Scientist: A leucine sits among lysines and arginines on a helix of our target, the large ribosomal subunit protein uL29 from Sulfurisphaera tokodaii. Our starting design is a 75-residue minibinder.

The target sequence is: MKSKEILGYDIKEISNQTVEQLIEKKKELQGKLNDLQQELLKRKVEARMGTLKNTASIRNLRKDIARILTLLSIINKEIENKKKESKK

The starting binder is: SKLKKIIEFLKKEYEKNDPENFTEDKAKKIFSKFRKKFKEFAGGEEELEQYYEKLKEDGIDFIEDLIDVLEDLLN

The two are predicted to dock like this:
């Protein structure tokens, strides 16, 4: 999955979101992260048992998890930046 | 760019380290340097702890995965 598909907009548009929109997106991505981590565990069990047909799926899930972690980190930074701006 | 510097750092660590000799001490040193660079680019302590757990769990494979992810963000 690409960053745009995960966010619903280009990563450059993060700075155009409000704090409320960023917090909502953060919650959404946390949920997706949890789902993917559970799926990765399932795929690892299937691979250990020799029942996994798509061996590339583990690498793809690891990449998607890393991508979501990175996006969450960028969102957290932008929330911090916007809170600093509002305290002027 | 801060992202480009992080990618270059990760590539160097990937090339330096042998998968069979990747110890937890090496993971800790790599993560400490990564954390400093990554905090200039992004935030979130909870996410950083998850990066460290993945580095300990998957070793060099996680570094390769992260390089791919970060390069996709450049493009």
């Amino acid at each position: 999955m690409k960053s745009k598909e995960i966010l619903g907009y280009d990563i450059k548009e993060i700075s155009n979101q409000t704090v409320e929109q960023l917090i909502e997106k953060k919650k959404e991505l946390q949920g997706k992260l949890n789902d993917l981590q559970q799926e990765l565990l399932k795929r690892k069990v299937e691979a250990r048992m020799g029942t996994l047909k798509n061996t590339a799926s583990i690498r793809n899930l690891r990449k998607d998890i890393a991508r979501i972690l990175t996006l969450l980190s960028i969102i957290n930074k932008e929330i911090e930046n916007k809170k600093k701006e509002s305290k002027k | 760019s801060k992202l480009k510097k992080i990618i270059e750092f990760l590539k160097k660590e990937y090339e330096k380290n042998d998968p069979e000799n990747f110890t937890e001490d090496k993971a800790k040193k790599i993560f400490s340097k990564f954390r400093k660079k990554f905090k200039e680019f992004a935030g979130g302590e909870e996410e950083l702890e998850q990066y460290y757990e993945k580095l300990k769990e998957d070793g060099i494979d996680f570094i390769e995965d992260l390089i791919d992810v970060l390069e996709d963000l450049l493009n």

How do they meet?

Colleague: That leucine, target Leu69, lies against the binder's third helix, while aspartates on the binder's fourth helix face target Arg59, Arg62, Lys63 and Arg67. All the structures and outcomes here are computed predictions, untested by experiment.

Scientist: What happens with methionine in place of Gln50?

Colleague: Binder Gln50, on the third helix, hydrogen bonds to target Gln37 and rests on Leu69. Predicted binding is essentially unchanged, so the starting design remains the current lead. Methionine gives up the hydrogen bond but touches target Leu33 as well as Leu69, which may be an even trade.

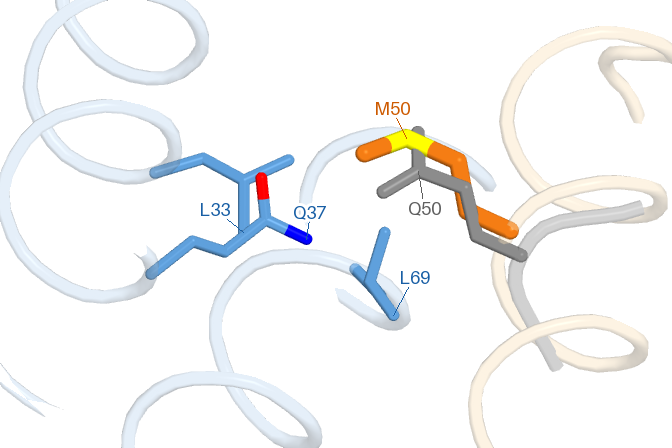
Methionine in place of binder Gln50, with the old side chain gray, the new one orange, and target Leu33, Gln37 and Leu69 blue. These views use one predicted model apiece and draw its polar contacts as dashes; the description keeps to bonds found in a majority of the models.

Scientist: And threonine in place of Glu47, with serine in place of Lys54?

Colleague: Both are on the binder's third helix. Glu47 lies against target Leu69 and Leu72 and hydrogen bonds to Asn76, while Lys54 only grazes target Leu40 and Ile65. Predicted affinity holds steady, and neither mutation is kept. Threonine preserves the glutamate's contacts and adds target Ser73, and the serine stays peripheral, so a shorter polar side chain seems adequate at 47.

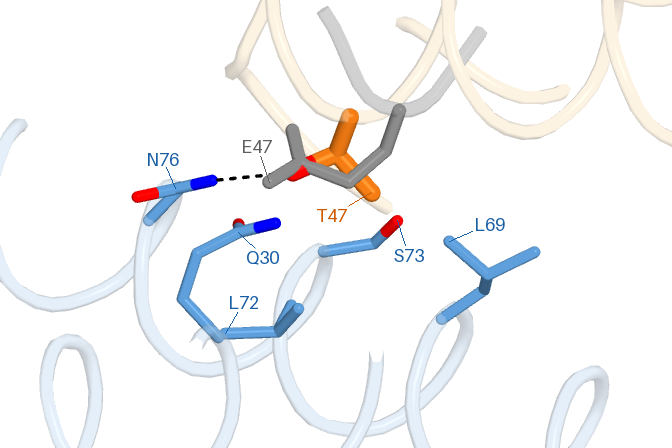
Threonine in place of binder Glu47, with target Gln30, Leu69, Leu72, Ser73 and Asn76.

Scientist: What about tyrosine in place of Gln50 and glutamate in place of Asp65?

Colleague: Binder Gln50 meets target Gln37 and Leu69. Asp65, on the binder's fourth helix, forms salt bridges with target Arg59 and Arg62 and leans on Lys63. The modelled interaction gets weaker, so the current lead stands. Tyrosine touches target Ile65 and Leu69 without bonding to Gln37, glutamate keeps both salt bridges, and binder Glu57 loses its pairing with target Lys44. The larger side chains may shift the fit, but neither can be blamed alone.

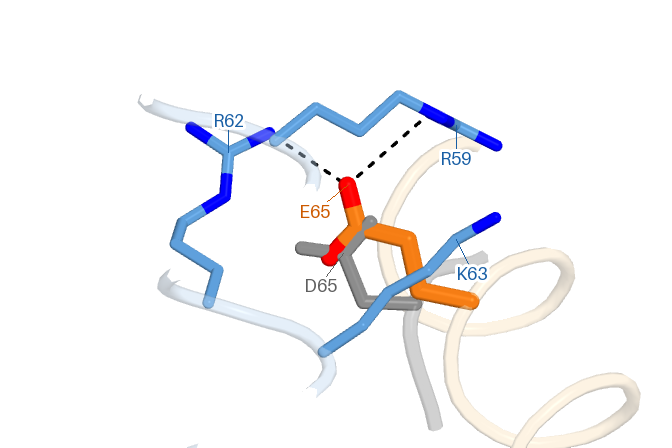
Glutamate in place of binder Asp65, with target Arg59, Arg62 and Lys63.

Scientist: How does the design fare with glutamate in place of Lys5 and proline in place of Ile60?

Colleague: These sit on the binder's first and fourth helices, and neither makes lasting contact with the target. Predicted binding stays about the same, and the pair is dropped. The new residues also stay clear of the target, which probably explains the indifference despite some shuffling of contacts elsewhere.

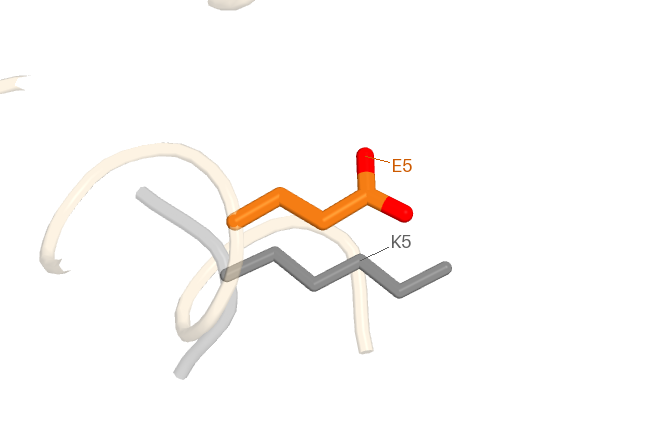
Glutamate in place of binder Lys5, with no target residue near enough to draw.

Scientist: Suppose we have tyrosine in place of Gly44 and tryptophan in place of Asp65.

Colleague: Gly44, in the loop between the binder's second and third helices, just brushes target Asn76, and binder Asp65 pairs with target Arg59 and Arg62. Predicted affinity falls sharply, and both mutations are discarded. The complex has no reliable predicted arrangement, so there are no new contacts to interpret. Tryptophan removes a charge suited to the arginines, and tyrosine may restrict a flexible loop; either or both could be responsible.

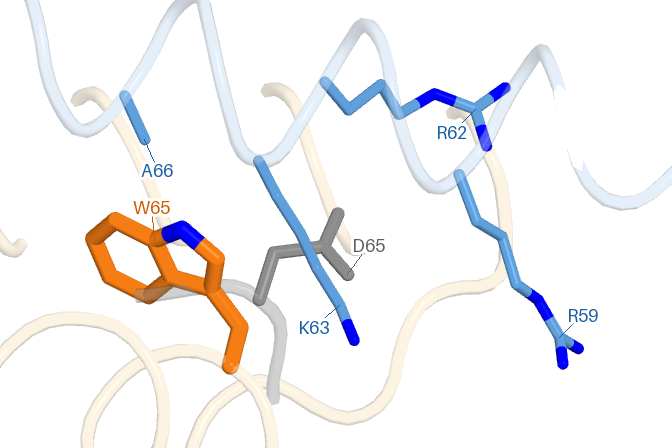
Tryptophan in place of binder Asp65, with target Arg59, Arg62, Lys63 and Ala66.

Scientist: What comes of serine in place of Ala42 and threonine in place of Val69?

Colleague: Ala42, in that binder loop, touches target Ser73 and Ile74. Val69, on the binder's fourth helix, rests against target Lys63, Ala66 and Arg67. Predicted binding is improved, and this design becomes the current lead. The serine hardly reaches the target, the threonine settles against target Arg67 and Thr70, and binder Glu47 and the Phe41 backbone gain hydrogen bonds to target Ser73. Small polar groups may let the binder sit differently on this partly polar surface, though the credit belongs to the pair.

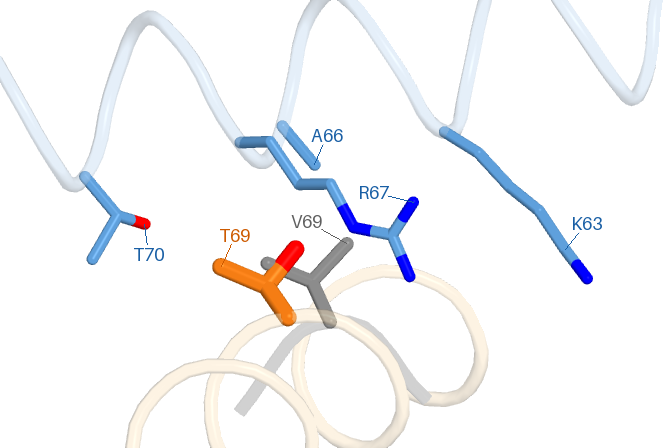
Threonine in place of binder Val69, with target Lys63, Ala66, Arg67 and Thr70.

Scientist: And methionine in place of Tyr51?

Colleague: Binder Tyr51, on the third helix, lies on target Leu69 and hydrogen bonds to Thr70. The modelled interaction gets stronger, so methionine joins the current lead. It nestles against both target residues without that hydrogen bond, and the backbone of binder Gly43 now bonds to target Ser73 and Asn76. A flexible nonpolar chain plausibly fits here better than a rigid ring and lets the loop settle.

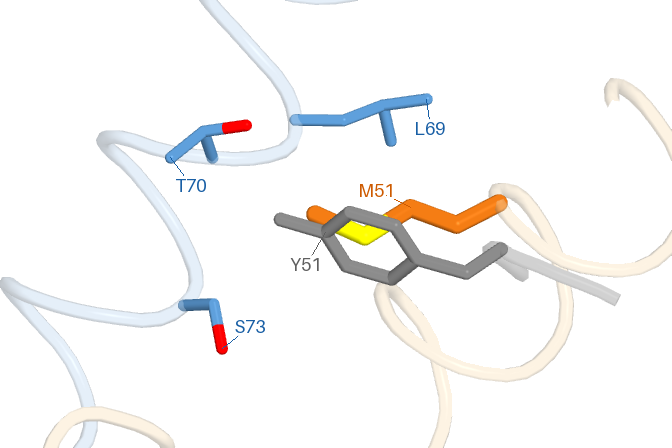
Methionine in place of binder Tyr51, with target Leu69, Thr70 and Ser73.

Scientist: What about asparagine in place of Gly43, together with tyrosine in place of Glu47?

Colleague: Binder Gly43 makes those backbone hydrogen bonds, and Glu47 meets target Leu69, Leu72 and Asn76. Predicted binding is reduced, and neither is carried forward. Asparagine keeps the backbone bond to target Ser73, while tyrosine spreads over a wider patch, reaching target Lys26 and bonding to Gln30. Both positions lose their hydrogen bonds to target Asn76, however, which may outweigh the added contact.

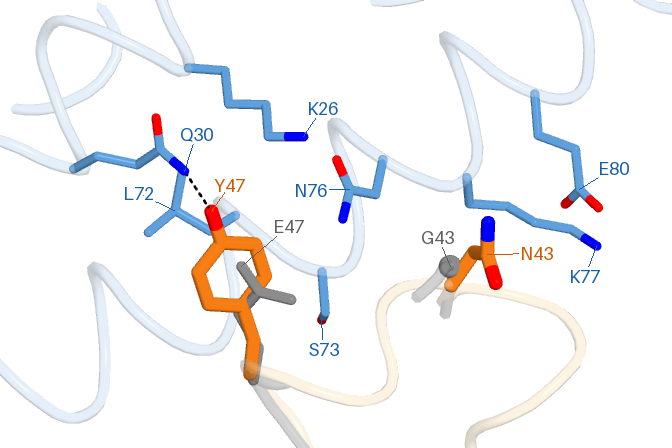
Tyrosine in place of binder Glu47 and asparagine in place of Gly43, with target residues including Lys26, Gln30, Ser73 and Asn76.

Scientist: What does isoleucine in place of Phe41 do?

Colleague: Phe41, on the binder's second helix, only skims target Ser73, Ile74 and Lys77. Predicted affinity is about level, so phenylalanine stays. Isoleucine skims the same residues, suggesting that the ring contributes little directly.

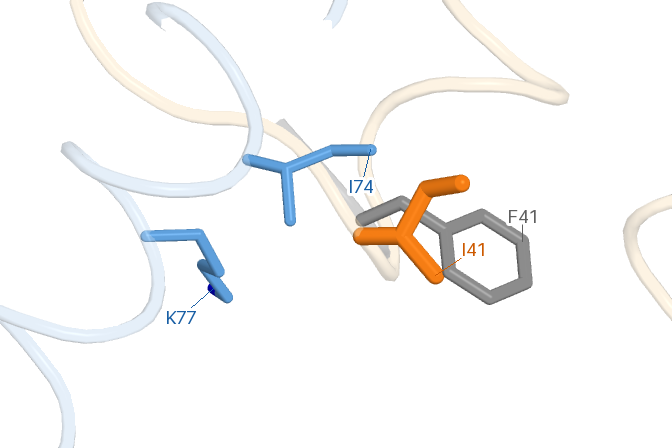
Isoleucine in place of binder Phe41, with target Ile74 and Lys77.

Scientist: And tyrosine in place of Leu3, with proline in place of Glu40?

Colleague: Leu3, on the binder's first helix, has no persistent target contact, and Glu40, on its second, just reaches target Lys77. Predicted affinity rises slightly, and both mutations enter the current lead. Tyrosine makes glancing contact with target Ile74, as proline does with Lys77. The contacts don't explain this small gain.

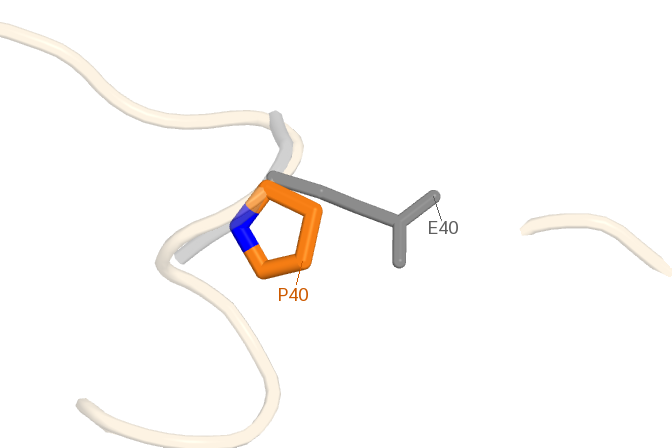
Proline in place of binder Glu40, with no target residue near enough to draw.

Scientist: How about methionine in place of Gln50 and isoleucine in place of Met51?

Colleague: Both binder residues rest on target Leu69, with the glutamine also bonding to target Gln37 and the methionine touching Thr70. The modelled interaction is about as strong as before, so the current lead is retained. Both new side chains keep Leu69 but lose the other partners, while binder Asp58 gains contact with target Arg62. Keeping the leucine covered may suffice in this combination.

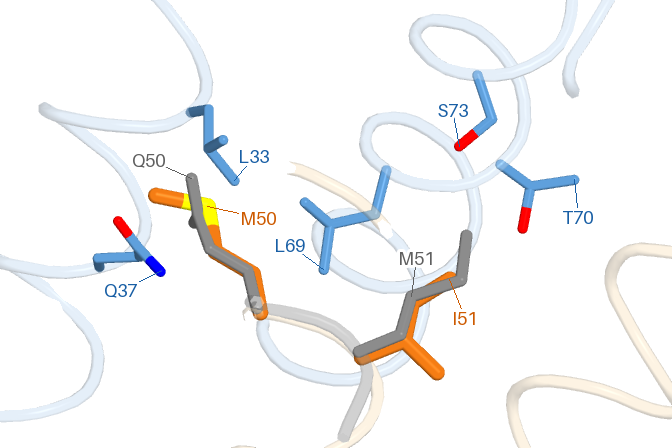
Methionine in place of binder Gln50 and isoleucine in place of Met51, with target Leu33, Gln37, Leu69, Thr70 and Ser73.

Scientist: What happens with alanine in place of Ser42 and valine in place of Thr69?

Colleague: That restores the starting residues. Binder Ser42 is at the fringe of target Ser73 and Lys77, and binder Thr69 lies against target Arg67 and Thr70. Predicted binding is effectively unchanged, and serine and threonine stay. Valine covers the threonine's partners plus target Ala66, and alanine remains marginal. The pair's earlier advantage therefore seems to depend on the surrounding sequence, which has since changed.

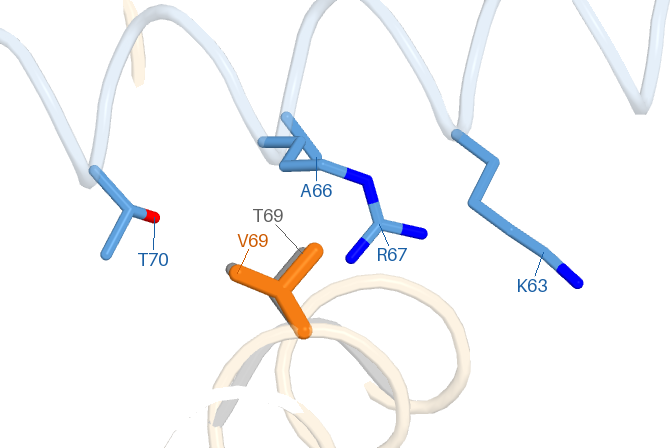
Valine in place of binder Thr69, with target Lys63, Ala66, Arg67 and Thr70.

Scientist: And isoleucine in place of both Phe41 and Met51?

Colleague: Binder Phe41 sits at the edge of the interface, while Met51 covers target Leu69 and Thr70. Predicted affinity falls, and the design is set aside. Position 41 stays peripheral, isoleucine at 51 misses target Thr70, and binder Asp61 loses its salt bridge to target Arg62. A shorter, branched side chain may fit less well at 51, but it is tolerated beside methionine at 50, so any cost appears to depend on context.

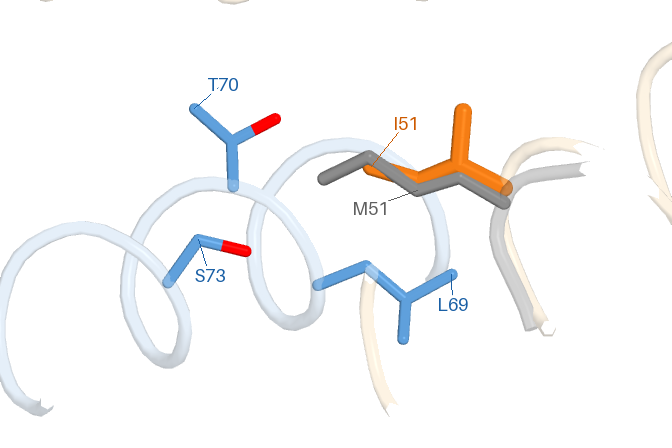
Isoleucine in place of binder Met51, with target Leu69, Thr70 and Ser73.

Scientist: What about isoleucine in place of Phe41 alone, on the current lead?

Colleague: The binder's phenylalanine still only brushes target Ser73, Ile74 and Lys77. There is no appreciable change in predicted binding, and the mutation is not kept. Isoleucine makes the same faint contacts. That points to isoleucine at 51, alone or in combination with this one, as the source of the previous loss.

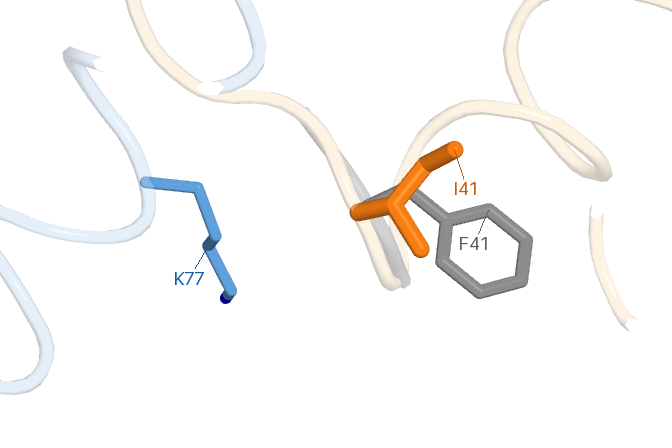
Isoleucine in place of binder Phe41, with target Lys77.

Scientist: And tryptophan in place of Leu73?

Colleague: Leu73, on the binder's fourth helix, touches target Ile11. The modelled interaction gets weaker, so leucine stays. Tryptophan reaches target Lys2, Ser3, Ile6, Arg67 and Leu71 as well as Ile11, but binder Asp72 loses its contact with target Lys2 and its hydrogen bond to the Ser3 backbone. The large ring may crowd out its neighbor's interactions.

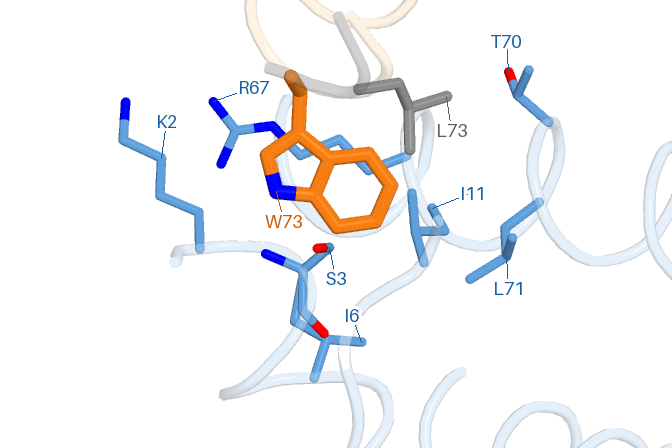
Tryptophan in place of binder Leu73, with target residues including Lys2, Ser3, Ile6, Ile11, Arg67 and Leu71.

Scientist: Which design is best overall?

Colleague: The current lead, with tyrosine in place of Leu3, proline in place of Glu40, serine in place of Ala42, methionine in place of Tyr51 and threonine in place of Val69. Its predicted binding is greatly improved over the start, and its interface is modelled with confidence.

Its sequence is: SKYKKIIEFLKKEYEKNDPENFTEDKAKKIFSKFRKKFKPFSGGEEELEQMYEKLKEDGIDFIEDLIDTLEDLLN

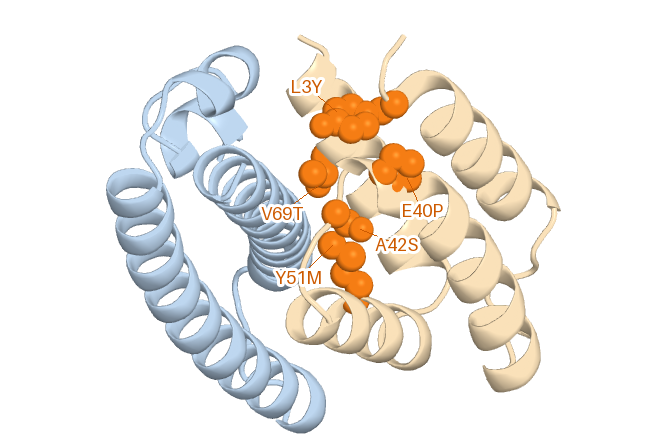
The whole final complex, with the target pale blue, the binder pale orange and the side chains that differ from the start as orange spheres.

Scientist: So what does this target want from a binder?

Colleague: The predictions favor nonpolar cover over target Leu69 and Thr70, with flexible methionine at binder position 51 the best-supported single choice. Nearby in the binder, glutamine or methionine serves at 50, and compact threonine or valine at 69. They also favor keeping hydrogen bonds to target Ser73 and Asn76, through the backbone of binder Gly43 and a polar side chain at 47.

Acidic binder residues line the target's basic stretch, with Glu57 and Asp58 facing target Lys44, Asp61 and Asp65 facing target Arg62, and Asp68 and Asp72 facing target Arg67, though no design isolates their contributions.

The main thing to avoid is extra bulk at the interface. Predicted binding is reduced with tryptophan in place of binder Leu73, and in the paired mutations that put aromatic rings at 44, 47, 50 or 65. The predictions favor modest side chains that preserve the surrounding polar contacts, even where a larger one would touch more of the target.